The target was a BPTI/Kunitz inhibitor domain from a Lucilia cuprina protein: MKVIHIISLIVVLFATYSSGQRCLGGPVTSVCAGDPNIGQTGANCVARILWFYNTAIRQCRRMLYLGCGGNDNRWCSYIDCKLGCRRGRL

The starting binder was a nanobody: QVKLEESGGGLVQAGRSLRLSCAASEHNSSYNINGWFRQAPGKERESVAVIKRSGKILSYADSVKGRFTISRDNAKKTLYLQMNSLKPEDTAVYYCAAFDSKKIDLFSWGQGTQVTVSS

Backbone model:
């Protein structure tokens, strides 16, 4: 197994890790960019703590997500955000 | 800057009620959303109820709708959670929180109060 194959496995794991998160209020695919947005309330919108990537300080931070709407800069957990946004540190 | 202190937790039999209180030691106008959250052992902290300073209720968890009521008394700087018809699955540490809707990563937590519901 060459180093190239190991790197390819790692890249695939990170790509799949950043998509399809299974939490209430998580997006289908999370991104490491854009201003965070706490969303909006409504029927069946349950508030919860989610994470976002703060591009200005290059850190994952908590936010109160109101349960609906918002944008794709939202992550189900700190570790998901940290791992998913490691390569966005340019 | 905002200090939050929960009280009113304890051991209670299923079907009974408890009322939690959360006192704020300072009033900061930038914190305009309050909530109750809970965390059971080995689980992540989850939202229970969220309310605006205006008194508008923003959210209840589905598992507590019809049983729990969030309210606040702005003059006393106190947040309440009335918990009726308690179930064993409500057992958790309950935290109050204050949030800033503009600086969305600025918020404060209390130290928590244990609620244990026995069957």
């Amino acid at each position: 197994m060459k180093v190239i194959h190991i790197i390819s496995l790692i890249v695939v794991l990170f790509a799949t890790y950043s998509s399809g998160q299974r939490c209430l209020g998580g997006p289908v695919t999370s991104v490491c960019a854009g201003d965070p947005n706490i969303g909006q309330t409504g029927a069946n919108c349950v508030a919860r703590i989610l994470w976002f990537y703060n591009t200005a300080i290059r850190q994952c931070r908590r936010m109160l997500y109101l349960g609906c709407g918002g944008n794709d800069n939202r992550w189900c957990s700190y570790i998901d955000c940290k791992l998913g946004c490691r390569r966005g540190r340019l | 800057q905002v200090k939050l202190e929960e009280s009113g937790g304890g051991l209670v039999q299923a079907g009974r009620s408890l009322r939690l209180s959360c006192a704020a030691s300072e009033h900061n106008s930038s914190y305009n959303i309050n909530g109750w959250f809970r965390q059971a052992p080995g689980k992540e902290r989850e939202s229970v109820a969220v309310i605006k300073r205006s008194g508008k209720i923003l959210s209840y968890a589905d598992s507590v709708k019809g049983r729990f009521t969030i309210s606040r008394d702005n003059a006393k700087k106190t947040l309440y959670l009335q918990m009726n018809s308690l179930k064993p699955e409500d057992t958790a540490v309950y935290y109050c929180a204050a949030f800033d809707s503009k600086k969305i990563d600025l918020f404060s937590w209390g130290q928590g109060t244990q609620v244990t519901v026995s069957s």

The site took in target strand residues R48, I49, F52, N54 and R61 through L64, and loop residues D35, P36, I38, T41, A47 and L66, mixing greasy side chains with exposed arginines. Numbering is sequential along each chain, with no antibody scheme. All structures and binding outcomes here were computed, not measured.

Initially, the nanobody's CDR3 lay against the strands and the P36 loop, CDR2 met target T41 and A47, and framework F37 and W109 covered target I49. Each design added mutations to the best one so far, the parent.

## Design 1: I33L+K103F+D105E

In CDR1, I33 packed against target L64. In CDR3, K103 had no steady partner, while D105 leaned on target F52 and formed a salt bridge with R61. The three mutations seemed to help predicted binding, and this became the parent.

F103 now rested on target I38, L33 grazed I38 and L64, and E105 only brushed R61 and R62. The pose shifted, costing binder S47 and S59 their hydrogen bonds to the target A47 backbone and L58 its packing on target T41. The new hydrophobic contact may have outweighed these losses, though no mutation was isolated.

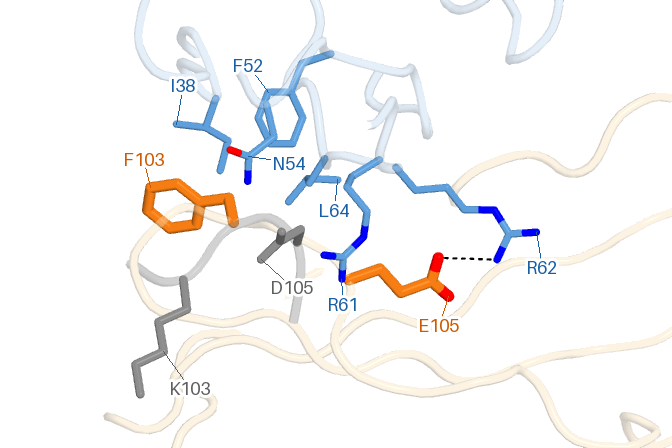
D105E and K103F near target I38, F52, R61 and R62, with old side chains gray, new ones orange and target residues blue. Here and below, any dashes link polar atoms that lie close in one sampled model; some don't hold up in repeat predictions, and the text doesn't count them.

## Design 2: F99I+E105Q

F99, in CDR3, packed against target I49 and L64, while E105 lightly touched R61 and R62. Carrying both mutations, the binder was predicted to be severely impaired. No reliable pose emerged. Isoleucine may not span the hydrophobic patch as a ring does, though the lost charge could also have contributed.

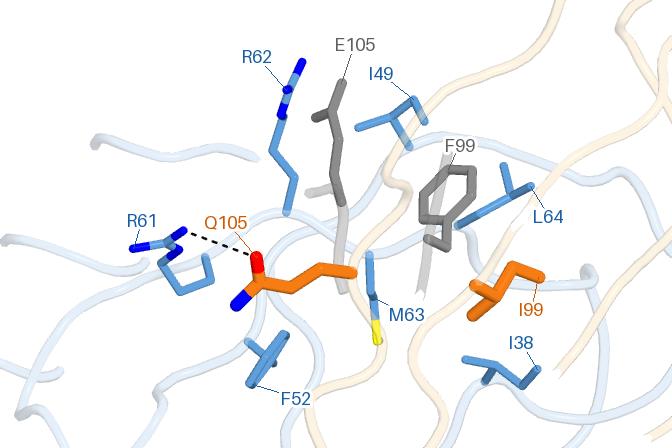
E105Q and F99I with target I49, R61, R62 and L64.

## Design 3: L33F

The parent's L33 just reached target I38 and L64. Following L33F, the modelled complex was less stable. The ring did pack on both residues, so the contacts do not explain the loss; extra bulk may have been awkward here.

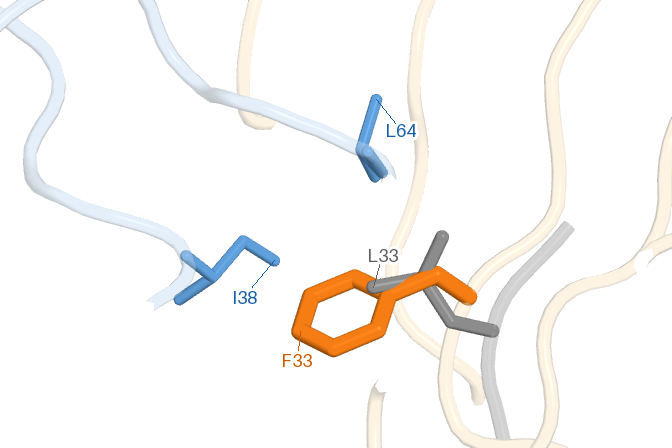
L33F beside target I38 and L64.

## Design 4: L33M+E105Q

Both old side chains made glancing contacts, L33 with target I38 and L64, E105 with R61 and R62. With these mutations, the predicted complex seemed more loosely bound. M33 touched no more than leucine had, and Q105 settled on target F52. Removing an acid beside two arginines plausibly cost something. Still, E105Q allowed a pose here, pointing to F99I in design 2.

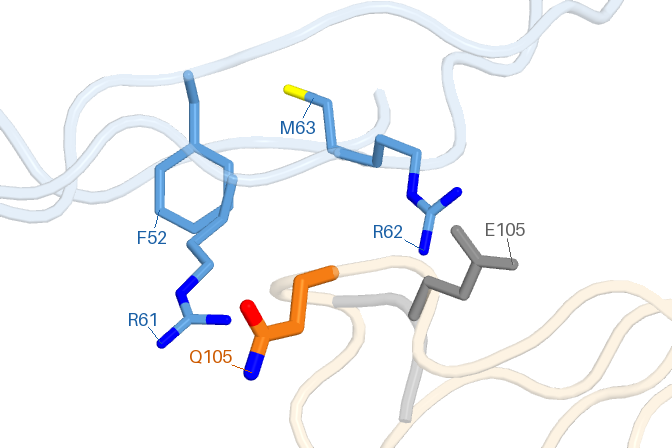
E105Q among target F52, R61, R62 and M63.

## Design 5: S59M+F103Y

S59, in CDR2, skimmed target T41 and A47, and F103 sat on I38. The pair seemed to hurt predicted binding. M59 added only a faint touch on target L66, while Y103 left I38 and barely reached P36 and F52. The tyrosine hydroxyl may have disfavored the greasy contact, but either mutation could be responsible.

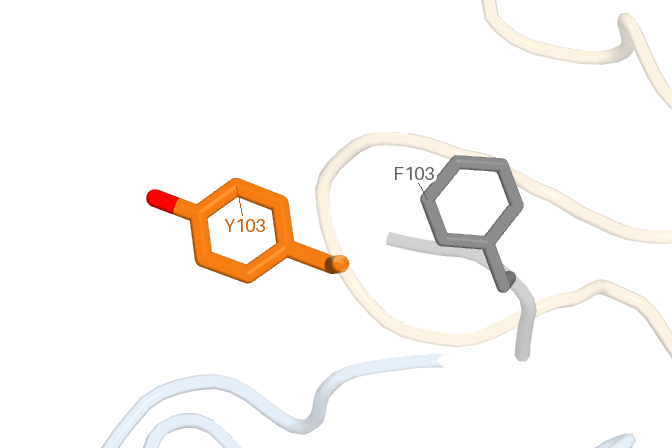
F103Y, with the old binder laid onto the new pose and no target residue close enough to draw.

## Design 6: L33M+F99L

L33 lay at the edge of target I38 and L64, and F99 bridged I49 and L64. Carrying the two mutations, the binder was expected to bind far more weakly, and it could not be placed with confidence. L33M had permitted a pose before, so losing the flat ring at 99 was the likelier cause.

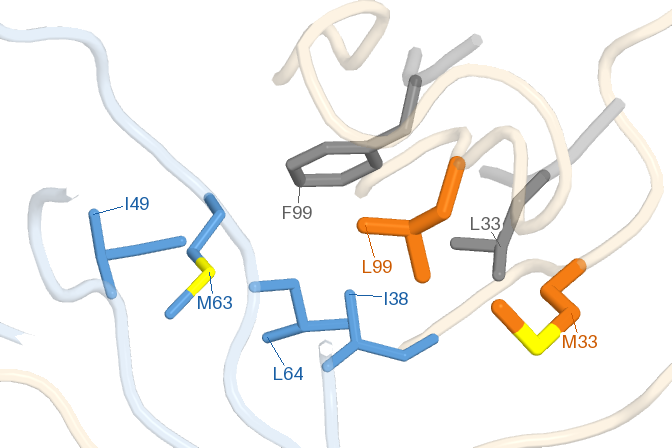
F99L and L33M near target I38, I49 and L64.

## Design 7: F99W

Here only F99, lying across target I49 and L64, was replaced. Following F99W, the computed complex was less stable. The pose moved, and W99 kept target L64 but lost I49. The indole was probably too large to sit as phenylalanine did.

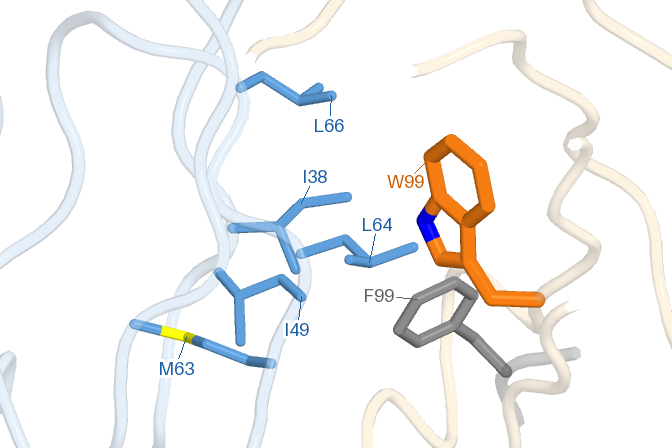
F99W with target I38, I49, L64 and L66.

## Design 8: F99Y+F103L+I104N

These CDR3 residues all made hydrophobic contacts: F99 with target I49 and L64, F103 with I38, and I104 with P36. With all three replaced, the predicted complex seemed much more loosely bound, and its pose was uncertain. Two polar groups arrived at a greasy surface as a ring was removed, and their effects could not be separated.

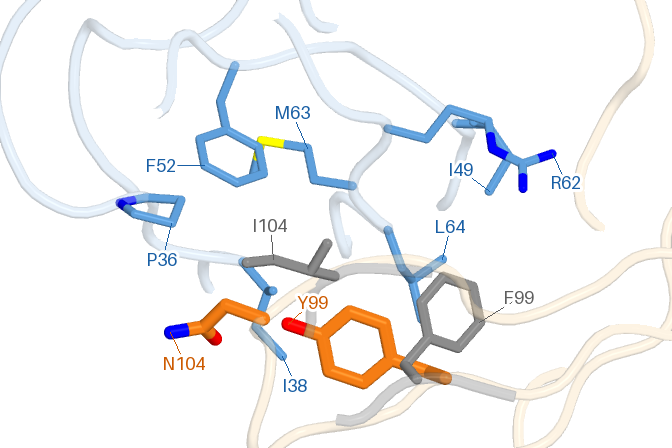
I104N and F99Y near target P36, I38, I49 and L64.

## Design 9: L58I+F99Y+I104L

L58, in CDR2, grazed target T41, F99 covered I49 and L64, and I104 rested on P36. The combination seemed to hurt predicted binding badly, leaving no trustworthy pose. Two mutations merely exchanged isomers, so suspicion fell on the Y99 hydroxyl, although altered branching can matter too.

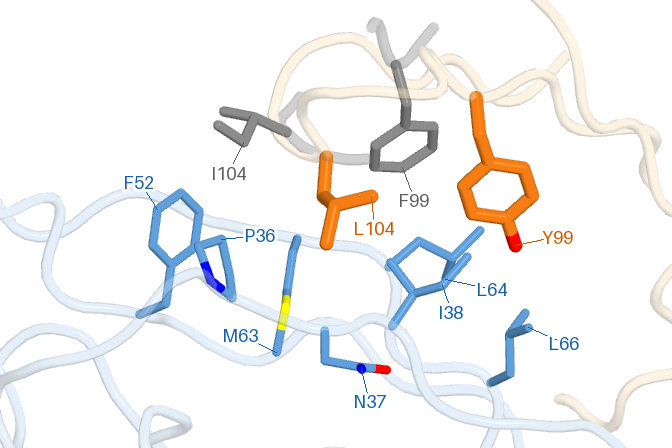
I104L and F99Y near target P36, I38, F52 and L64.

## Design 10: S59A

S59 was in light contact with target T41 and A47. Carrying S59A, the binder was impaired in predicted binding. A59 retained only the touch on T41. The serine hydroxyl may have helped seat CDR2, though it had no clear hydrogen bond to the target in this parent.

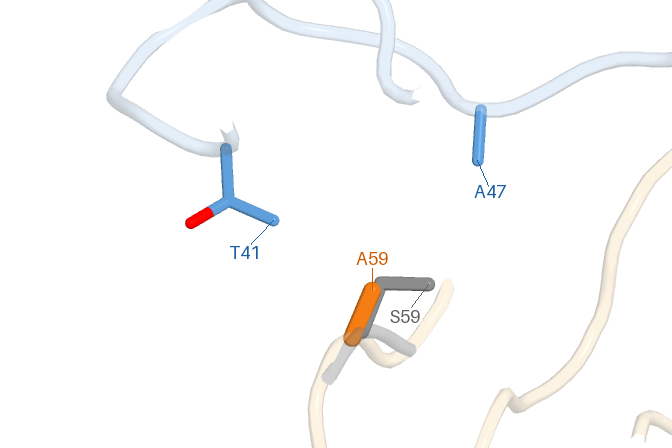
S59A beside target T41 and A47.

## Design 11: F99V+F103Y

The two phenylalanines packed on the target, F99 against I49 and L64, F103 against I38. Following these mutations, the modelled complex was far less stable and had no convincing arrangement. F103Y had been compatible with a pose earlier, suggesting that valine left too much of the I49 and L64 patch uncovered.

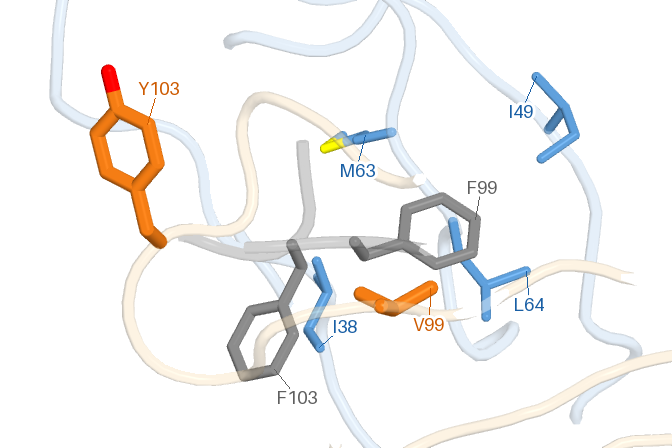
F99V and F103Y with target I38, I49, M63 and L64.

## Design 12: R53H+I104G

R53, in CDR2, had no lasting target contact, and I104 packed on target P36. With R53H+I104G, the predicted complex seemed much more tightly bound, and this design became the parent.

H53 also stayed clear, but G104 made a backbone-to-backbone hydrogen bond with target L64. Binder L58 gained a backbone hydrogen bond to target T41, and F103 now reached target D35, lying on P36 and F52 as well. Glycine's small size and freedom probably let CDR3 approach the strand edge, although R53H was never separated from it.

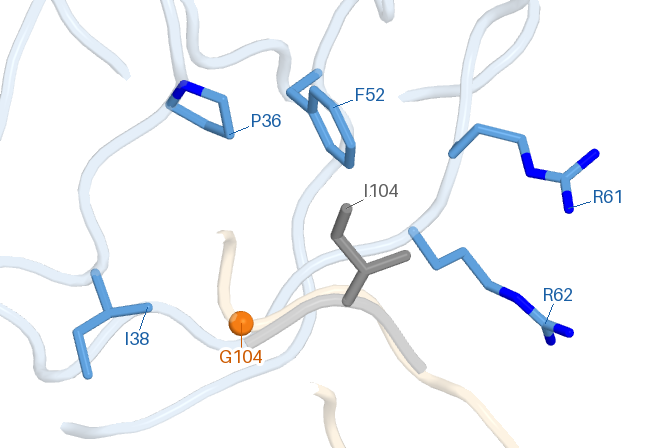
I104G near target P36, I38, F52, R61 and R62.

## Design 13: S59D+F99Y+F103P

S59 brushed target T41, A47 and L66, F99 spanned I49 and L64, and F103 lay on D35, P36 and F52. These mutations seemed very damaging to predicted binding, and no dependable pose remained. Besides the recurring Y99 and a new charge at 59, proline removed a ring and may have constrained the backbone next to G104.

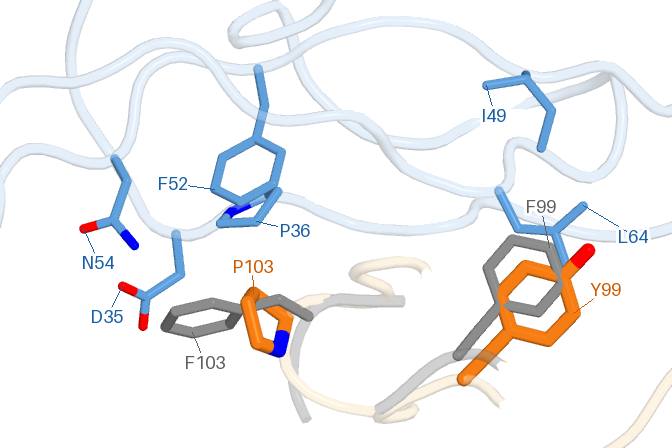
F103P and F99Y with target D35, P36, I49, F52 and L64.

## Design 14: K52D

K52, in CDR2, had no regular partner on the target. Carrying K52D, the binder was essentially unchanged in predicted binding, and the parent was kept. D52 found no partner either, presumably why reversing the charge mattered so little.

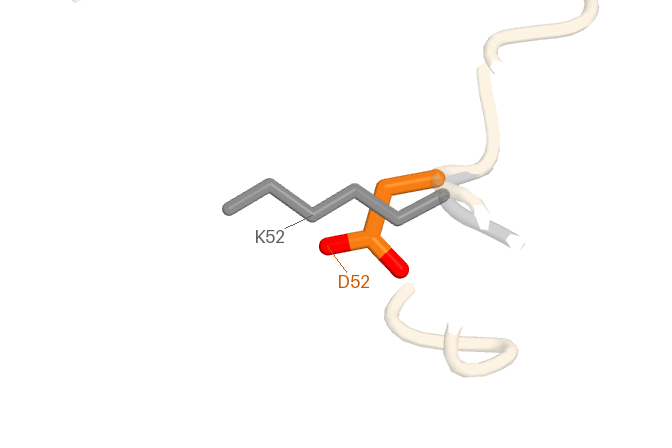
K52D, with no target residue near enough to draw.

## Design 15: F107L

F107, in CDR3, had originally packed on target R62 and M63 but made no steady contact in this parent. Following F107L, the computed complex was more stable, and the mutation was carried forward. L107 made no steady contact either, so any effect was likely indirect, perhaps through the shape of CDR3.

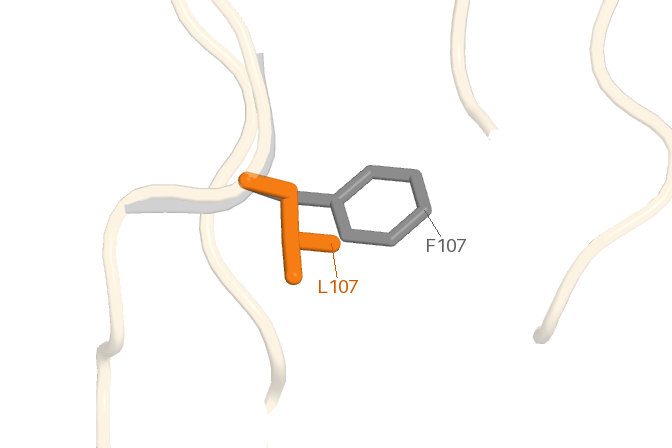
F107L, with no target residue within drawing distance.

## Design 16: L33M+F103I+E105W

L33 skimmed target I38 and L64, and F103 covered D35, P36 and F52. E105 by now packed on target F52 and R61, with a salt bridge to the latter. With the three mutations, the predicted complex seemed far more loosely bound.

M33 packed on target I38 and L64, but I103 kept only P36, and W105 lay on F52 and R61 without the salt bridge. Losing both the broad ring contact and the charge pair probably outweighed any added packing.

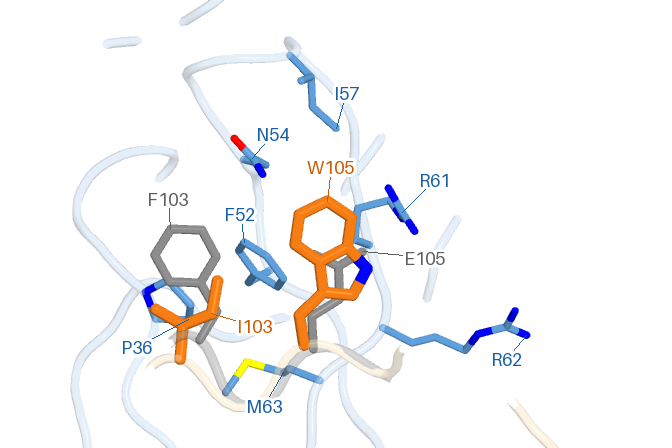
E105W and F103I with target P36, F52, R61 and R62.

## What the target wants

The best overall was design 15, carrying I33L+R53H+K103F+I104G+D105E+F107L. It was predicted to bind far better than the starting nanobody, with a confidently modelled interface.

Its sequence was: QVKLEESGGGLVQAGRSLRLSCAASEHNSSYNLNGWFRQAPGKERESVAVIKHSGKILSYADSVKGRFTISRDNAKKTLYLQMNSLKPEDTAVYYCAAFDSKFGELLSWGQGTQVTVSS

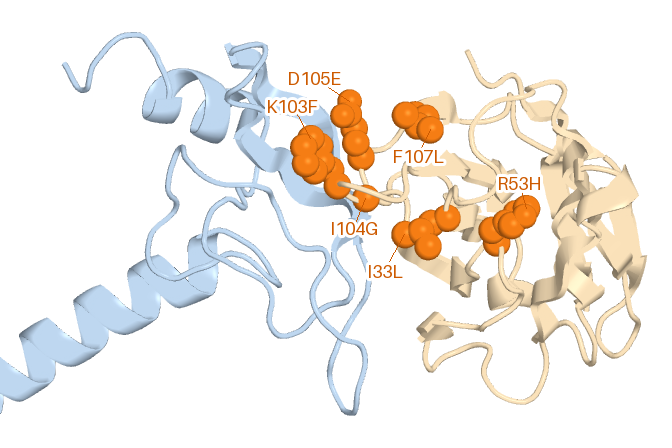
The whole final complex, target pale blue and binder pale orange, with side chains that differ from the start as orange spheres.

The predictions favor a hydrophobic anchor on target I49 and L64: phenylalanine at binder position 99, supported by F37 and W109 on I49 and V50 on L64. Beside it, they favor a CDR3 that pairs with the target strand through its backbone, binder G104 with target L64 and binder L106 with target R62. Flanking these, they favor phenylalanine at 103 over target D35, P36 and F52, and an acid at 105 facing target R61. At the periphery, binder L58 held target T41 and L66 and binder S47 met target A47, while leucine suited 33 and 107, and serine suited 59.

They argue against replacing F99: tryptophan fitted less well, and every design with an aliphatic residue or tyrosine there lost its pose, albeit alongside other mutations. They also disfavor a ring at 33, dropping the serine at 59 and, less certainly, giving up F103 or the charge at 105. On this site, a few well-fitted rings and close backbone approach appeared to count for more than added bulk.